Q: The target is 7,8-dihydroneopterin aldolase from a Saprospiraceae bacterium.

Target sequence: MVTIALKGMRFHSFHGYYAEEQSVGNNYEVDVIIQTELDLHTLSDDLTNTINYETIYGICKDRMIKPVRLIETVAKSILDDLCGLPEVAHCKISIRKMNPLLGGLVDYALVEMQS

Starting nanobody, numbered sequentially: QVQLQESGGGLVQAGGSLRLSCAASGSVFGIYQMGWYRQAPGKLRELVAAITDSGSTYYADSVKGRFTISRDNAKNTVYLQMNSLKAEDTAVYYCNAVLYRNREFTQYWGQGTQVTVSS

Predicted starting complex, target first:
């Protein structure tokens, strides 16, 4: 079992329940962790036996451009897309909404999901 | 600094078409996304359409099938083709650019161009 991750992917997106969030947008940081079914005894130096980082990033970017009201909705969509990739045993996604409008100083609000 | 200049607004009859343009000038490297917003009097500004640096697009439900966003990277210009215009499309349309540089997102806005759809 091999773990493949992209952490710290940064997006500016217009998700949110409140109208101000939908018009001004927020900064987001996304982590994806994938556990694969790669056999360590038969590993080759070839992309055909591993998950392409560009594919993971593309999935995240395409979903993050479409505004949703609840971050859970976009997290679920990304998780479903990732779990549909071949050779994926387990997926975990974390989405951090940076500097959320909560009436106090909070670094981020987190939504985390896994398969 | 980035300056955004909209053009192409005006008065058009319902069912007609307009094409908005927005040219970005200044320090334009690192454009992450460009888009169009609109604001009618007494209403909040809303996202109409957006296009990313990789070409992915988004459209608000109210304009899908009628509006098309596109870009010309050589000119740092984004376009909004607006077909089958309705009175509800009357608003000031603003160009927006989101840049990612030095690990920070920065937004820039144009001055807006009026679109008025008459019956």
């Amino acid at each position: 079992m091999v773990t493949i991750a992209l952490k710290g992917m940064r997006f500016h997106s217009f998700h949110g329940y409140y109208a101000e969030e939908q018009s001004v947008g927020n900064n987001y940081e996304v982590d994806v962790i994938i556990q694969t079914e790669l056999d360590l005894h038969t590993l080759s130096d070839d992309l055909t036996n591993t998950i392409n980082y560009e594919t993971i990033y593309g999935i995240c970017k395409d979903r993050m451009i479409k505004p949703v009201r609840l971050i859970e909705t976009v997290a679920k969509s990304i998780l479903d897309d990732l779990c549909g990739l071949p050779e994926v045993a387990h997926c975990k996604i974390s989405i951090r909404k940076m500097n959320p409008l909560l009436g106090g100083l909070v670094d981020y609000a987190l939504v985390e999901m896994q398969s | 600094q980035v300056q955004l200049q909209e053009s192409g607004g005006g008065l058009v009859q319902a069912g007609g078409s307009l094409r908005l343009s927005c040219a970005a000038s200044g320090s334009v490297f690192g454009i992450y996304q460009m888009g169009w917003y609109r604001q009618a009097p007494g209403k909040l500004r809303e996202l109409v359409a957006a296009i990313t640096d990789s070409g992915s697009t988004y459209y608000a439900d109210s304009v899908k099938g009628r509006f098309t966003i596109s870009r010309d990277n050589a000119k740092n210009t984004v376009y909004l083709q607006m077909n089958s215009l309705k009175a509800e499309d009357t608003a000031v349309y603003y160009c927006n650019a989101v840049l990612y540089r030095n690990r920070e997102f920065t937004q820039y806005w144009g001055q807006g161009t009026q679109v008025t759809v008459s019956s």

A: All structures here are computed, and each change in binding reflects how a model judges the variant's interface, with nothing measured.

Q: What happens when the nanobody's serine 56 goes to phenylalanine in CDR2, and tyrosine 100 to arginine in CDR3?

A: The mutant comes out behind in the prediction. Neither it nor the starting nanobody is placed reliably on the target, so contacts cannot explain why.

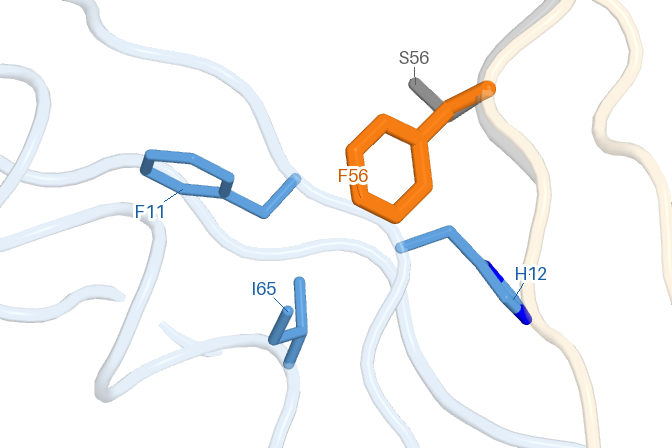
Serine 56 to phenylalanine near target Phe11, His12 and Ile65, with the old binder overlaid on the new pose (old side chain gray, new orange, target blue). Here and below, any dashes link polar atoms that lie close in one sampled model; a bond that most other predictions lack is treated as absent in the text.

Q: And tyrosine 100 to phenylalanine alone?

A: That is predicted to weaken binding. Only a hydroxyl is removed, but with the pose still uncertain, its role is unclear.

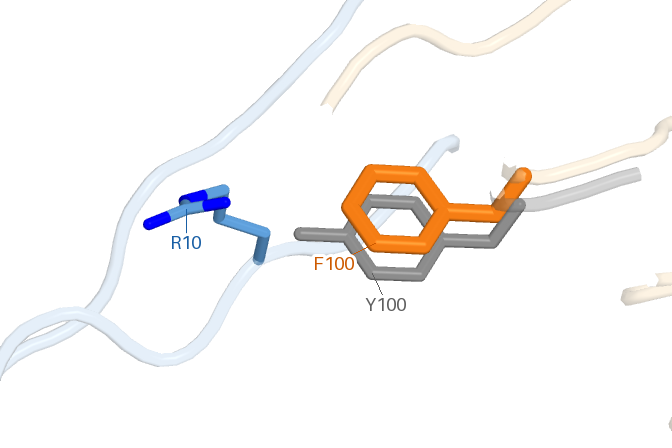
Tyrosine 100 to phenylalanine, with target Arg10.

Q: What about valine 98 to isoleucine with phenylalanine 105 to glutamine, both in CDR3?

A: The predicted effect is negative. Again there is no dependable pose to interpret, and the starting sequence remains the template.

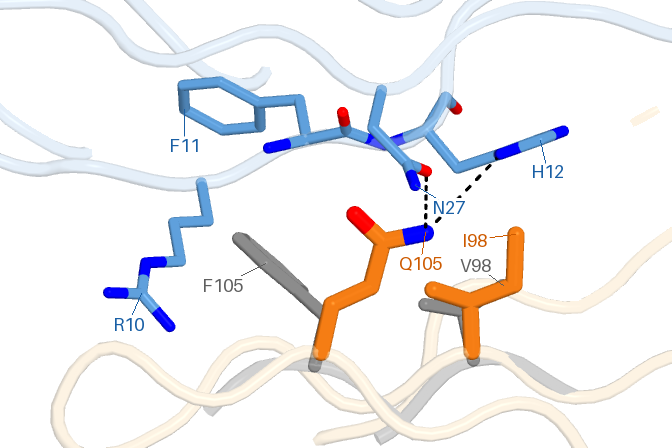
Valine 98 to isoleucine and phenylalanine 105 to glutamine near target Arg10, Phe11, His12 and Asn27, with the old binder overlaid on the new pose.

Q: How do threonine 52 to tyrosine and tyrosine 58 to valine fare in CDR2?

A: They give a large predicted gain, and this mutant becomes the template. A defined pose appears, in which Tyr52 hydrogen-bonds to the backbone of target His12 and rests against target Ile65, while Val58 meets target Pro67. Tyrosine plausibly offers reach that threonine lacks, and compact valine suits proline's nonpolar ring, though the two contributions cannot be separated.

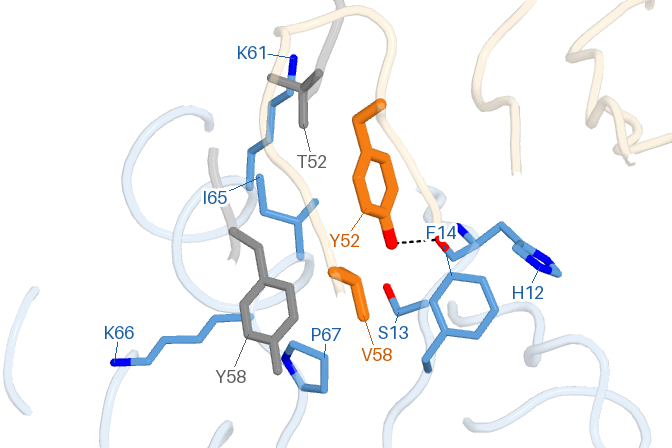
Threonine 52 to tyrosine and tyrosine 58 to valine, with target residues including His12, Ile65 and Pro67.

Q: On that template, what does tyrosine 100 to asparagine do?

A: It is predicted to bind more weakly. Tyr100 lies against target Arg10, whereas the shorter asparagine makes no lasting contact. The nanobody's Arg103 now leans on Arg10, but apparently cannot replace the aromatic ring.

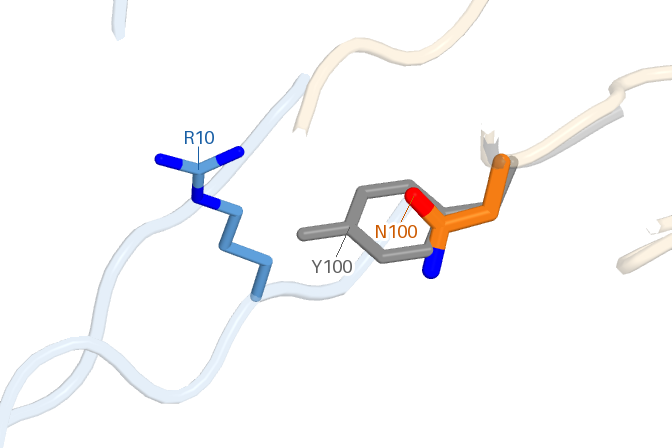
Tyrosine 100 to asparagine, beside target Arg10.

Q: And glutamine 33 to lysine in CDR1, with valine 58 to isoleucine?

A: The mutant falls far behind in the prediction. In the template, Gln33 hydrogen-bonds to the target's His12 backbone and touches its Phe14, and Val58 sits on its Pro67. The mutant has no reliable pose. A charge beside Phe14 or extra bulk beside Pro67 could be responsible.

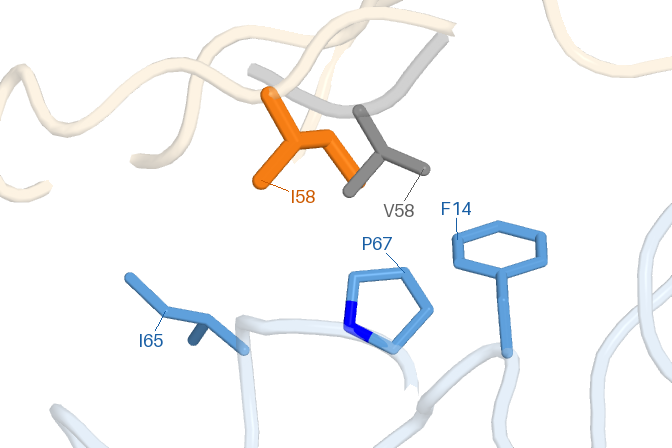
Valine 58 to isoleucine, with target Phe14, Ile65 and Pro67.

Q: What about glutamine 33 to methionine, with glutamine 107 to histidine in CDR3?

A: This pair is predicted to strengthen binding, and both mutations enter the template. Met33 gives up glutamine's hydrogen bond but nestles against target His12 and Phe14, rings that suit a flexible, nonpolar chain. Gln107 grazes target His12 and Val24, His107 grazes only His12, and the nanobody's Val98 loses its His12 contact. Methionine looks the likelier contributor, but it is not tested alone.

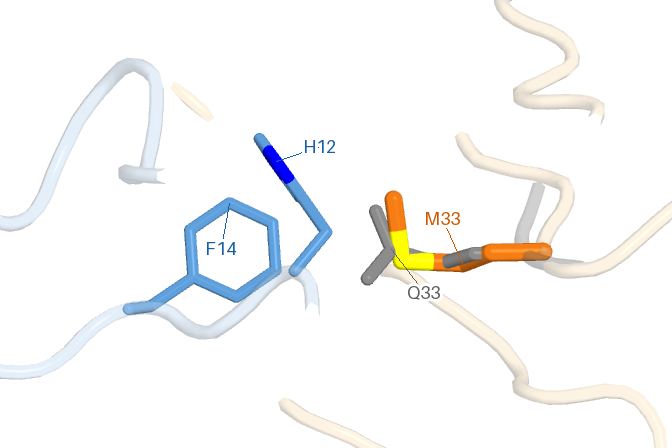
Glutamine 33 to methionine, with target His12 and Phe14.

Q: How does tyrosine 52 to isoleucine do with phenylalanine 105 to tyrosine?

A: It is a large predicted loss, and the pose becomes uncertain. Isoleucine cannot make Tyr52's hydrogen bond to target His12. Phe105 sits among target Arg10, Phe11, His12 and Asn27, where an added hydroxyl may not fit. Either mutation could account for the result.

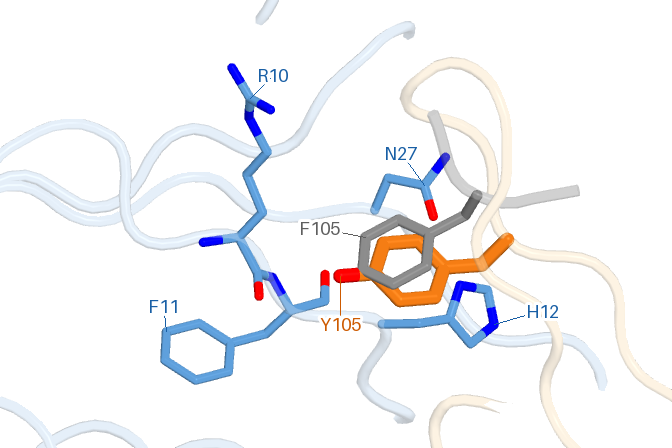
Phenylalanine 105 to tyrosine, with target Arg10, Phe11, His12 and Asn27.

Q: Suppose phenylalanine 105 to tyrosine comes with tyrosine 32 to isoleucine, in CDR1?

A: The predicted effect is strongly negative, with no settled pose. The template's Tyr32 lies against target His12 and hydrogen-bonds to its backbone, and isoleucine has neither the ring nor the hydroxyl. With both positions altered, Tyr105's own effect stays unknown.

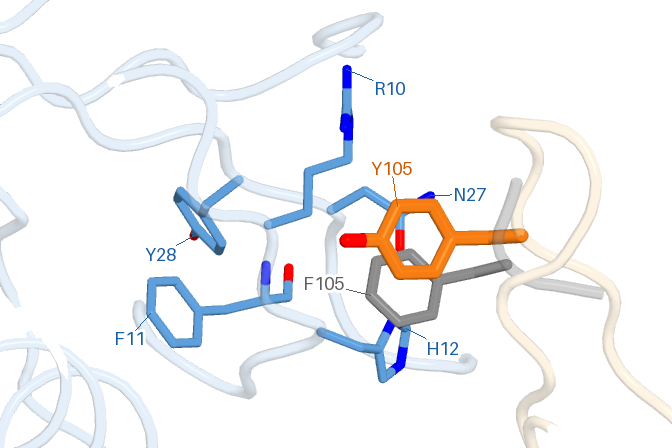
Phenylalanine 105 to tyrosine, with target Arg10, Phe11, His12, Asn27 and Tyr28.

Q: And tyrosine 32 to serine with phenylalanine 105 to isoleucine?

A: That mutant is predicted to bind much more weakly, and cannot be placed with confidence. Both rings that meet target His12 from these positions are gone. Serine keeps a hydroxyl but probably lacks the reach, while isoleucine stays nonpolar but has no flat face.

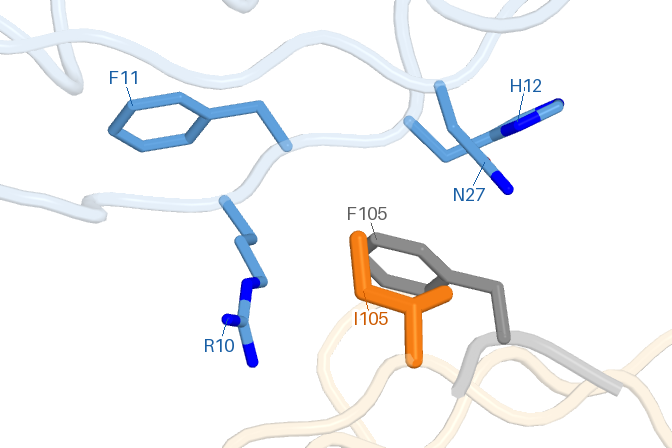
Phenylalanine 105 to isoleucine, with target Arg10, Phe11, His12 and Asn27.

Q: What does serine 54 to glutamine do in CDR2?

A: It comes out ahead in the prediction and is carried into the template. Ser54 has no persistent target contact, and the longer glutamine just brushes target Lys61. In the nanobody's framework, Trp109 gains contact with target Val24, while Leu47 loses its packing and backbone hydrogen bond with target Ser23. These mixed shifts do not clearly explain the gain.

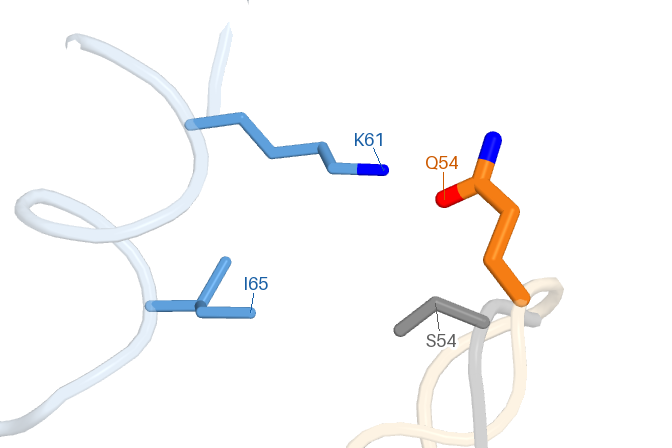
Serine 54 to glutamine, with target Lys61 and Ile65.

Q: What about tyrosine 100 to asparagine with arginine 103 to lysine, both in CDR3?

A: The result is a predicted loss. Asn100 trades tyrosine's packing on target Arg10 for a hydrogen bond, and Lys103 keeps arginine's backbone hydrogen bond to Arg10 while also resting against it. Leu47 regains its bond to target Ser23, but Tyr37 and Trp109 leave target Val24, and Ala50 leaves target Phe14. The new polar contacts seem not to repay the lost packing.

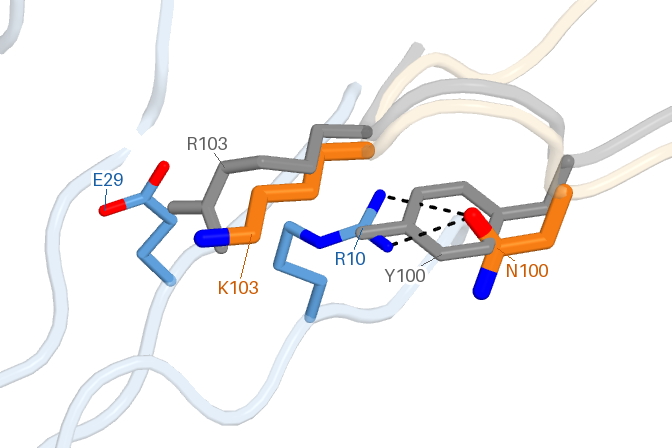
Tyrosine 100 to asparagine and arginine 103 to lysine, with target Arg10 and Glu29.

Q: And phenylalanine 29 to serine in CDR1, with arginine 103 to glutamate?

A: Together they are predicted to weaken binding. Arg103 puts a positive charge near target Arg10, so glutamate might seem a better match, yet it makes only glancing contact and the backbone hydrogen bond disappears. Position 29 has no regular target contact either way, though serine could alter the loop's shape.

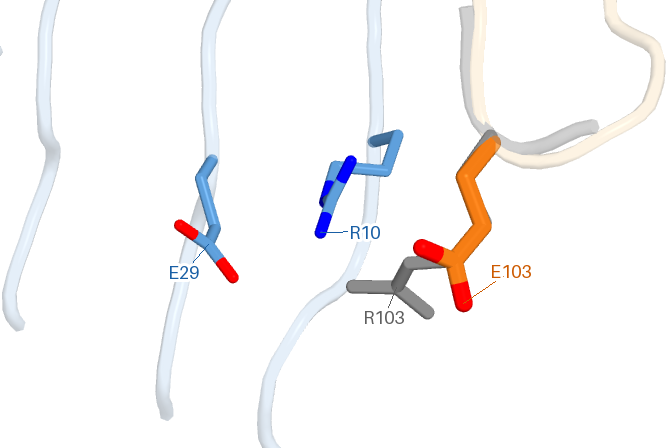
Arginine 103 to glutamate, with target Arg10 and Glu29.

Q: How does tyrosine 52 to isoleucine fare with tyrosine 100 to valine?

A: It lands far behind in the prediction. Ile52 still meets target Ile65 but loses the hydrogen bond to target His12, and Val100 no longer holds target Arg10. Leu47 bonds to target Ser23 and His107 settles against target His12, but the contacts of Tyr37 and Trp109 with Val24, and of Ala50 with Phe14, are lost. Nonpolar character alone appears insufficient to replace this pair of tyrosines.

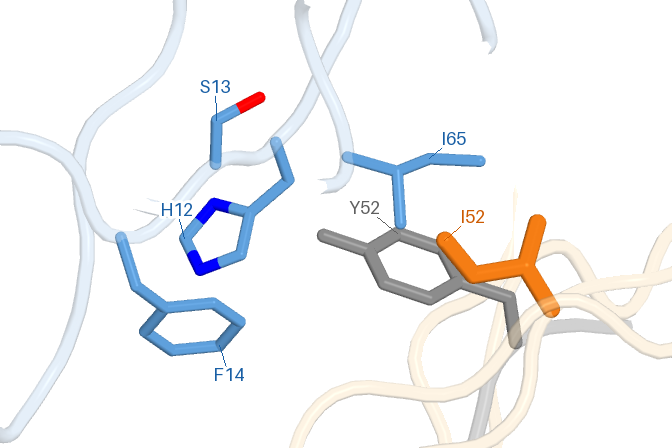
Tyrosine 52 to isoleucine, with target His12, Ser13, Phe14 and Ile65.

Q: And tyrosine 52 to serine by itself?

A: Binding is predicted to weaken sharply, and no reliable pose remains. This isolates position 52. Serine is probably too short to span the target's His12 backbone and Ile65 as tyrosine does, which also fits the uncertain pose with the original threonine.

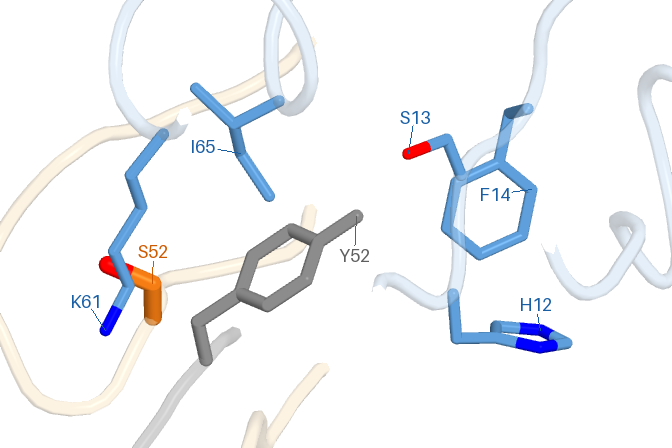
Tyrosine 52 to serine, with target residues including His12 and Ile65.

Q: What about alanine 50 to isoleucine in CDR2, with arginine 103 to serine?

A: The predicted loss is large. Ile50 touches target Phe14 as alanine does, while Ser103 loses the backbone hydrogen bond to target Arg10 and only skims it. Tyr100 gains a hydrogen bond to Arg10, but Tyr37 and Trp109 come off target Val24. Isoleucine's bulk may displace the nanobody, though serine could matter as much.

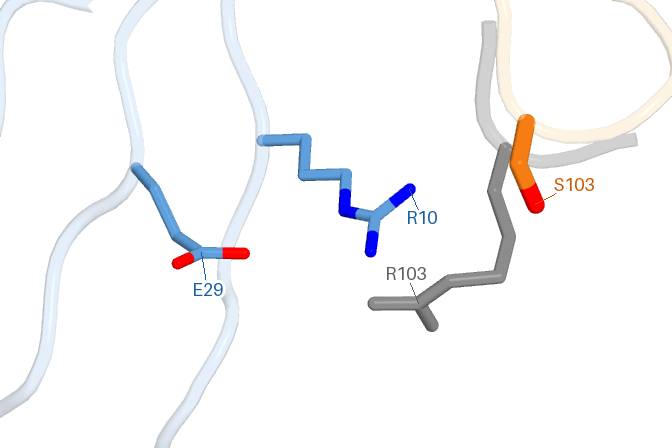
Arginine 103 to serine, with target Arg10 and Glu29.

Q: Which design is best overall?

A: It carries glutamine 33 to methionine, threonine 52 to tyrosine, serine 54 to glutamine, tyrosine 58 to valine and glutamine 107 to histidine. It is predicted to bind much more tightly than the start, with moderate confidence in its interface.

Final sequence: QVQLQESGGGLVQAGGSLRLSCAASGSVFGIYMMGWYRQAPGKLRELVAAIYDQGSTVYADSVKGRFTISRDNAKNTVYLQMNSLKAEDTAVYYCNAVLYRNREFTHYWGQGTQVTVSS

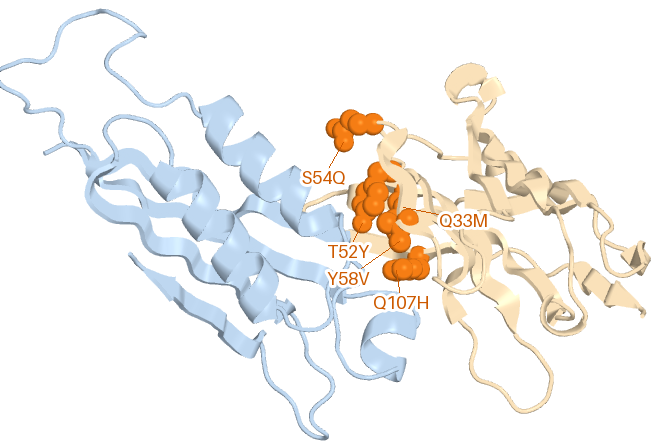
The final complex, target pale blue and binder pale orange, with side chains that differ from the start as orange spheres.

Q: What does this target want from a binder?

A: The predictions favor aromatic side chains around the target's stretch from Arg10 to Phe14. Nanobody Tyr52 has the clearest support, bonding to the His12 backbone while covering Ile65. Tyr32 also bonds to that backbone, Phe105 lies among Arg10, Phe11, His12 and Asn27, and Tyr100 rests on Arg10.

Around these, the modelled interface uses nonpolar packing: Met33, Leu47 and small Ala50 on target Phe14, Val58 on Pro67, and Tyr37 and Trp109 on Val24. Glutamine is favored over serine at 54, and Arg103 is worth keeping despite the like charge nearby.

The predictions argue against shrinking Tyr52 or Tyr100. On evidence from paired mutations only, they also discourage replacing Tyr32, Arg103 or Phe105, putting lysine at 33, and adding bulk at 50 or 58.